# Shaping a nanobody against a Pseudomonas LytTR-type protein

A cysteine sits on a helix of the Pseudomonas HTH LytTR-type domain-containing protein, among oily isoleucines and charged glutamates. What should a nanobody offer such a surface?

Target sequence: MKASEELHADYIQSTYRRKVVRVLIEDISHFKAEQKYVVVYHDGGELLLNTPLIEIECIYADRVVRAHRNALVMHERLQSFRHPNEYRGVLAAVHVAGQAEPIDVSRRYTPSVRKAVEQAIAKRAQAGETP

Starting nanobody: QVQLQESGGGLVQAGGSLRLSCAASGGTISSYMMGWFRQAPGKEREFVAASFRNGGRTYYADSVRGRFTISRDNAKNTVYLEMNSLKPEDTAVYYCAAVQESSGGSDDGDYKKFWGQGTQVTVSS

All structures and outcomes here come from comparing computed models of the interface, not from measurement. Numbering is sequential along each chain, without an antibody scheme.

Initially, binder residues M33, F52, V99 and E101 together cover target I54, E55, C58 and I59. Binder R57 pairs with target E55, binder Y59 rests against target S4 and I59, and the framework reaches target A61 and D62.

## F52Y, Y59F and G105Y

What if CDR2 gains one hydroxyl and loses another while CDR3 gains a ring? The calculation disfavors this variant. Binder F52 and Y59 originally share target I59, while G105 has no lasting partner. The variant cannot be placed reliably, so its contacts offer no explanation.

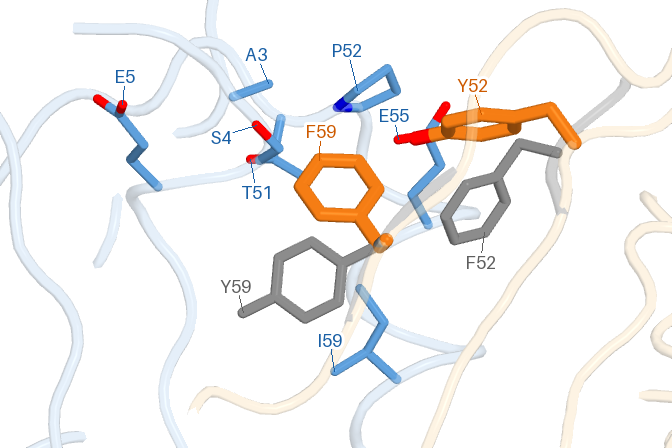
Y59F and F52Y overlaid on the earlier pose near target S4, E55 and I59, with old side chains gray, new ones orange and target residues blue. Each close-up shows one of several predicted models, with close polar atoms joined by dashes; the discussion ignores those that don't recur across predictions.

## R57V

Can valine stand in for arginine? Predicted binding is weaker, and the pose becomes uncertain. Valine cannot form the salt bridge to target E55, which suggests that this charge pair helps anchor the binder.

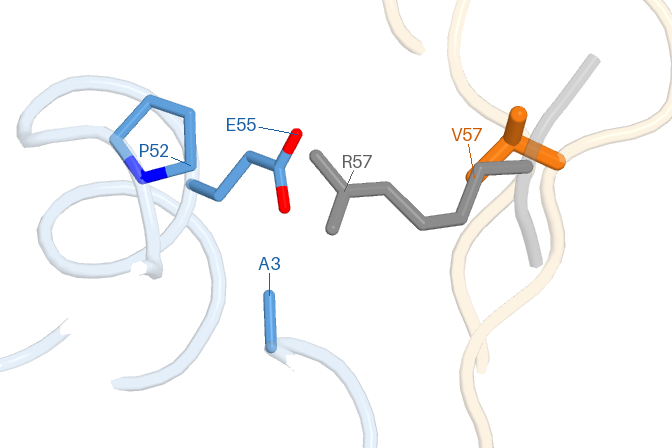
R57V beside target A3, P52 and E55.

## G104L

What does leucine do in place of a CDR3 glycine? Predicted binding is essentially unchanged. Leucine meets target I54 where glycine has no regular contact, but without evident benefit, and it is not kept.

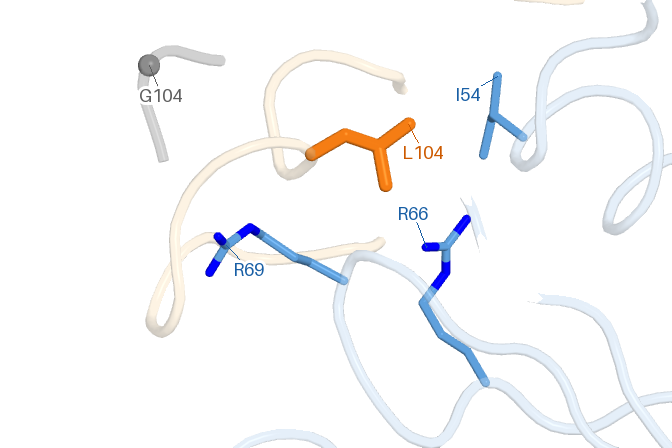
G104L near target I54, R66 and R69, with the old binder overlaid on the new pose.

## G104E

And a negative charge there? The substitution is computed to be neutral. Glutamate finds no consistent partner, although binder K113 now leans on target A61. The starting design stays.

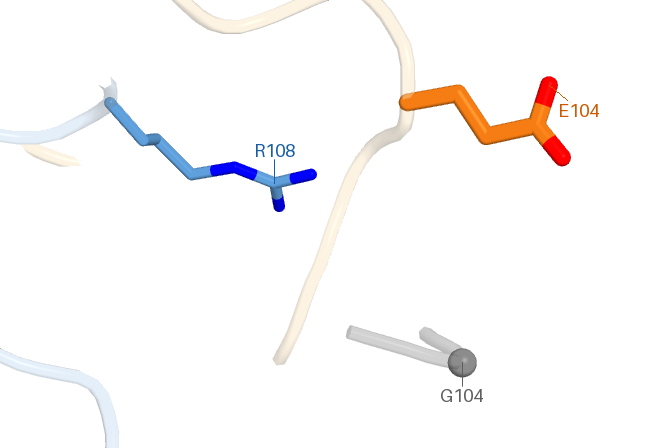
G104E near target R108, with the old binder overlaid on the new pose.

## F52L, Y59I and V99G

Can three contacting side chains shrink together? This is computed to be unfavorable. The originals cover target I54, C58 and I59, among others. Lost packing is a possible cause, but no dependable pose emerges to show it.

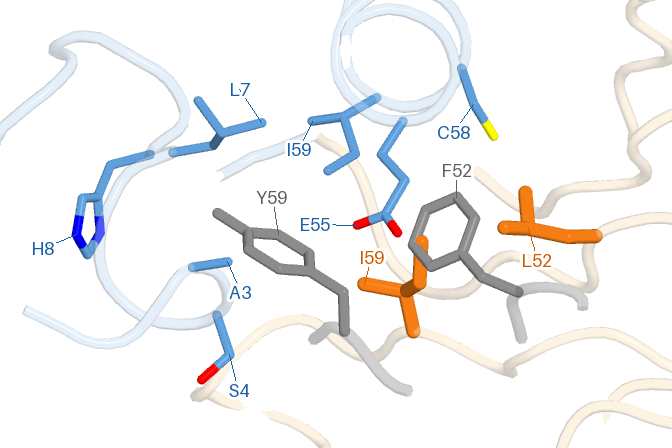
Y59I and F52L near target S4, C58 and I59.

## Y59F, E101L and S106G

What follows from removing three polar groups? The variant is disfavored by the calculation. Beforehand, binder Y59 touches target S4 and I59, binder E101 touches target I54, and S106 has no steady partner. The new contacts are too uncertain to interpret.

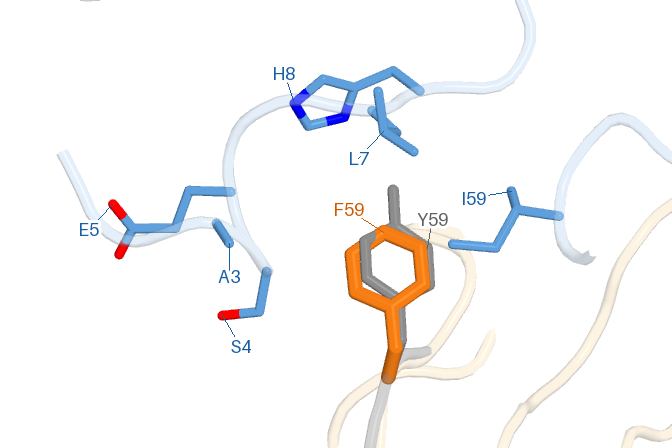
Y59F overlaid on the earlier pose near target S4, H8 and I59.

## R57G, Y59R and G105N

Suppose the arginine moves two places along, and CDR3 gains an asparagine? Predicted binding weakens, with no trustworthy pose. Losing R57's bridge to target E55 may contribute, as with R57V, though Y59's ring disappears too.

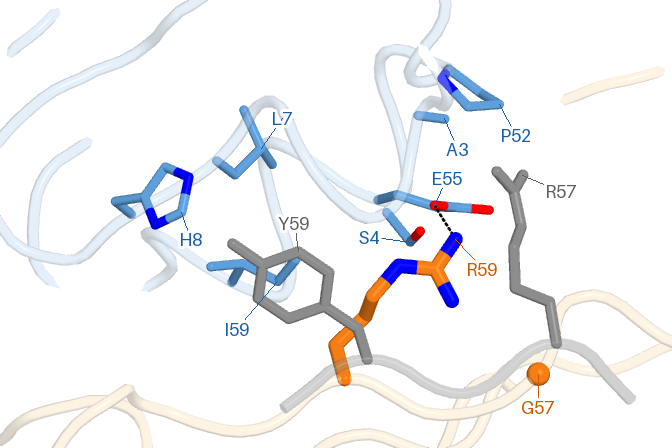
Y59R and R57G near target S4, E55 and I59.

## F52K, S106Y and D110M

How about lysine in CDR2 and two more hydrophobic residues in CDR3? The calculation disfavors them and leaves the pose unresolved. Binder S106 and D110 contribute little contact initially, whereas F52 lies against target E55, C58 and I59. A charge may suit that partly oily patch poorly, but this variant does not isolate it.

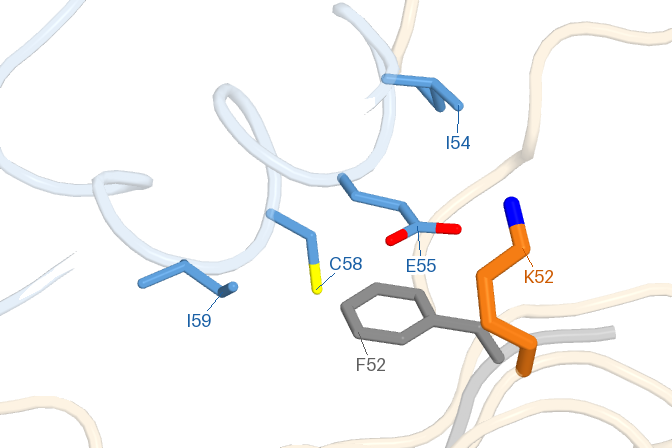
F52K overlaid on the earlier pose near target E55, C58 and I59.

## V99A

What happens when one valine loses two methyl groups? Predicted binding is much stronger than the start's, making this the best design so far. Valine presses on target I54 and C58, while alanine only grazes C58. Binder M33 and Y111 now reach that cysteine, so the smaller residue may let its neighbors settle onto the helix.

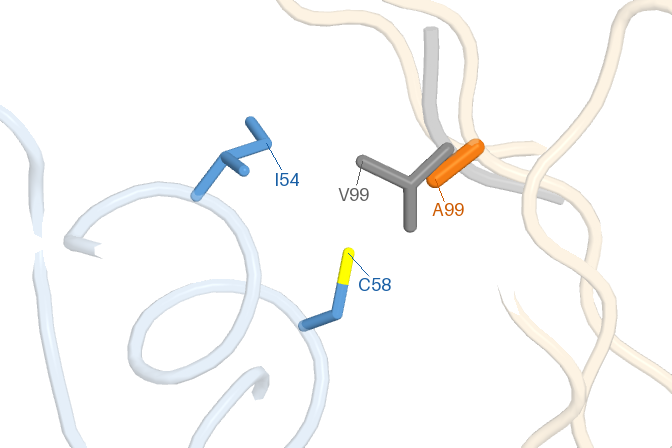
V99A beside target I54 and C58.

## M33V, F52G and K112H

With A99 in place, what comes of trimming two more side chains and introducing histidine? The calculation strongly favors the combination, and all three carry forward. Binder V33 keeps methionine's contacts with target I54 and C58 and adds E55. G52 gives up the ring's packing and merely brushes E55, while H112 has no regular partner. Binder Y111 shifts from target E57 and C58 to Y109. Less bulk may let the helix seat differently, though no single substitution can take the credit.

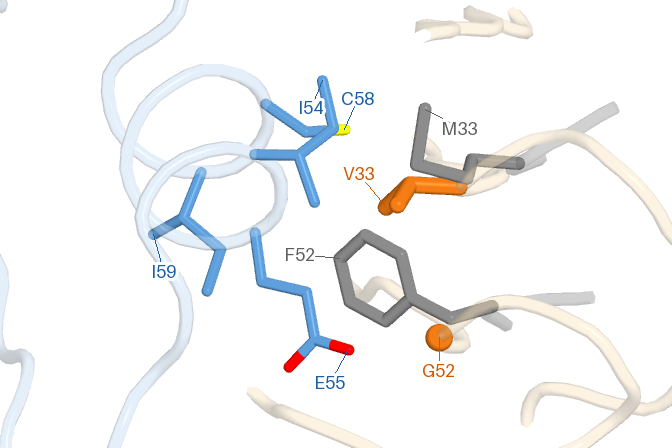
M33V and F52G around target I54, E55, C58 and I59.

## A99V, D110R and Y111Q

What if valine returns alongside two other CDR3 substitutions? This is computed to be favorable and becomes the best design so far. Binder V99 packs against target I54, E57 and C58. Position 110 loses its salt bridge to target R108, and position 111 loses its contacts with target I54, R66, R69 and Y109.

In exchange, binder H112 hydrogen-bonds to target E57, and binder K113 to the backbone of target V64. These gains plausibly outweigh the losses. Valine may fit now because positions 33 and 52 are smaller, but its own effect is not separated here.

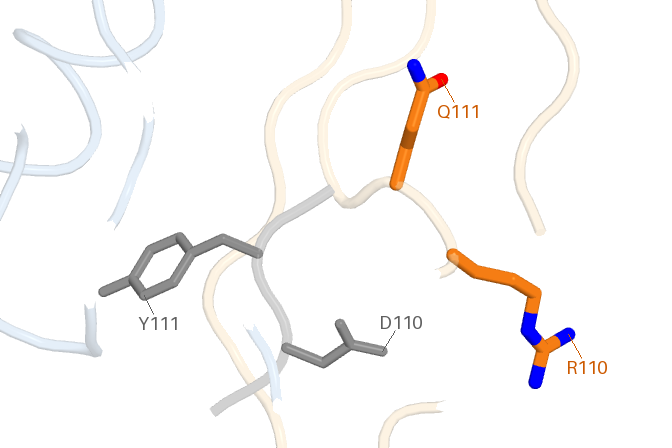
Y111Q and D110R, with the old binder overlaid on the new pose and no target residue close enough to draw.

## Y59S, D107E and H112E

How does this design take a serine and two glutamates? Predicted binding is much weaker. By now binder Y59 spans target A3, S4, T51, E55 and I59 and hydrogen-bonds to E55, whereas serine only skims S4 and I59. Binder E112 also loses histidine's hydrogen bond to target E57. Either loss could matter, and new packing, including binder E107 on target R108, apparently does not compensate.

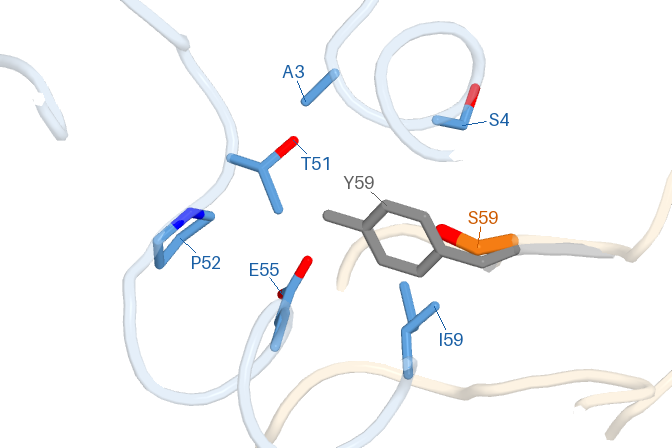
Y59S near target A3, S4, T51, E55 and I59.

## G35W, R57G and E101R

What about adding tryptophan, removing an arginine and reversing a charge? The calculation strongly disfavors this variant and yields no reliable pose. Tryptophan might crowd target C58, glycine cannot bridge to target E55, and arginine alters a contact with target I54. Their effects cannot be separated.

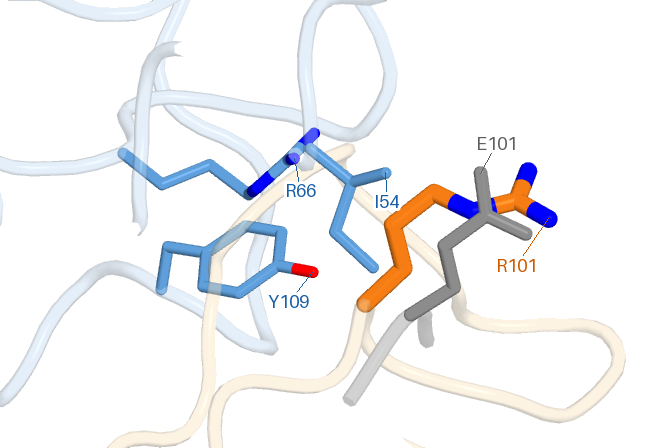
E101R overlaid on the earlier pose near target I54, R66 and Y109.

## G104K

Does a positive charge at binder position 104 matter? Predicted binding stays about level, and glycine is retained. It scarcely reaches target R108, and lysine makes no persistent contact.

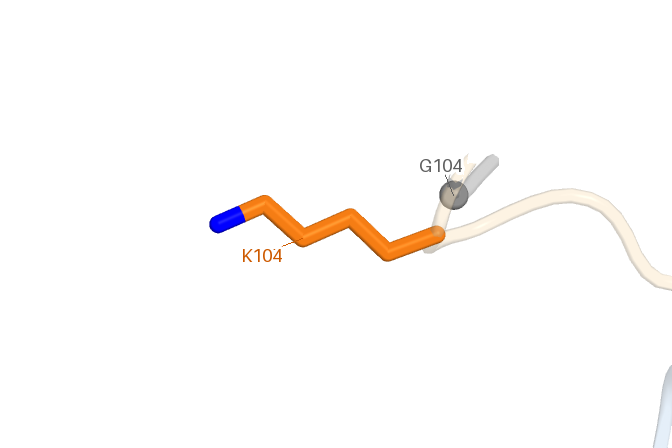
G104K, with no target residue close enough to draw.

## E101D

What if this acidic side chain is one carbon shorter? The calculation shows no clear preference, so E101 stays. Aspartate largely withdraws from target I54 while binder R53 moves against it, perhaps compensating.

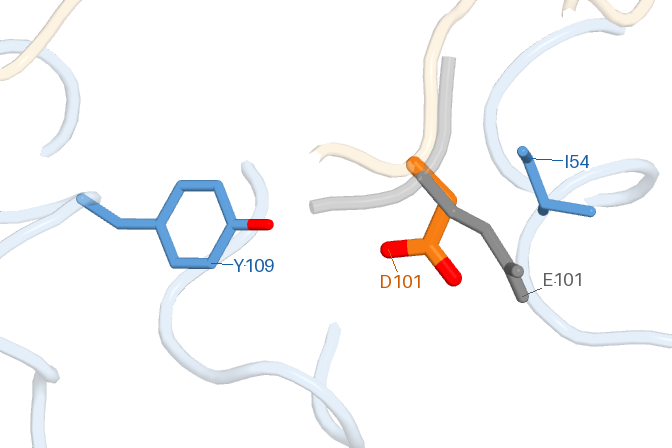
E101D near target I54 and Y109.

## G35A, R53I and Y59N

How do alanine in CDR1 and isoleucine and asparagine in CDR2 fare? Together they are computed to be highly unfavorable. Binder positions 35 and 53 touch the target only lightly, before and after. N59 keeps target I59 but loses tyrosine's wider packing and hydrogen bond, making it the likeliest cause.

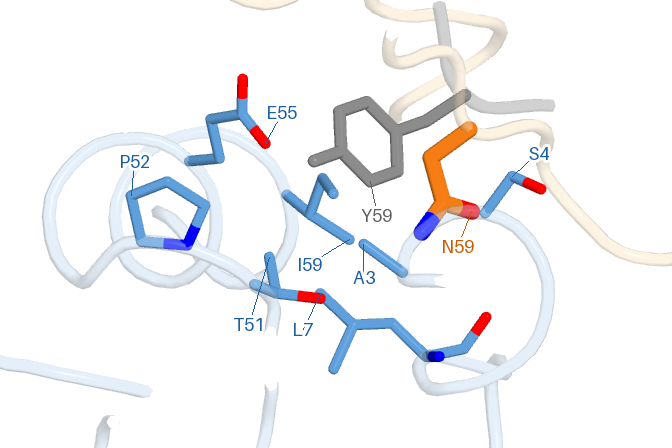
Y59N near target A3, S4, T51, E55 and I59.

## What the target asks of a binder

The best design overall carries M33V, F52G, D110R, Y111Q and K112H. Its predicted binding is much stronger than the start's, and its interface is modelled with confidence.

Final nanobody: QVQLQESGGGLVQAGGSLRLSCAASGGTISSYVMGWFRQAPGKEREFVAASGRNGGRTYYADSVRGRFTISRDNAKNTVYLEMNSLKPEDTAVYYCAAVQESSGGSDDGRQHKFWGQGTQVTVSS

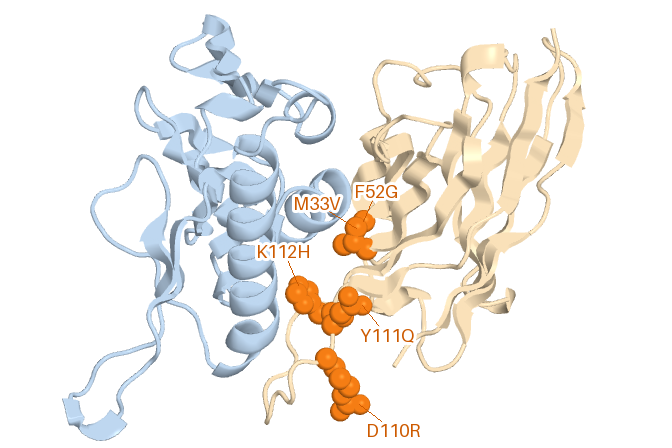
The final complex, with the target pale blue, the binder pale orange and side chains that differ from the start as orange spheres.

The predictions favor compact hydrophobic side chains against target I54 and C58: binder V33 and V99, accompanied by G52. With the bulkier M33 and F52, alanine is preferred at 99. Around target E55, they favor binder R57 for its salt bridge and Y59 for its broad ring and hydroxyl. Binder H112 and K113 supply hydrogen bonds to target E57 and the nearby backbone. Framework F37, F47 and W115 cover target I59 and A61, while binder R45 pairs with target D62.

The calculations argue against replacing binder R57 or Y59, although only R57 is tested alone, and tryptophan at 35 is suspect. Leucine, glutamate and lysine at binder position 104 bring no predicted gain.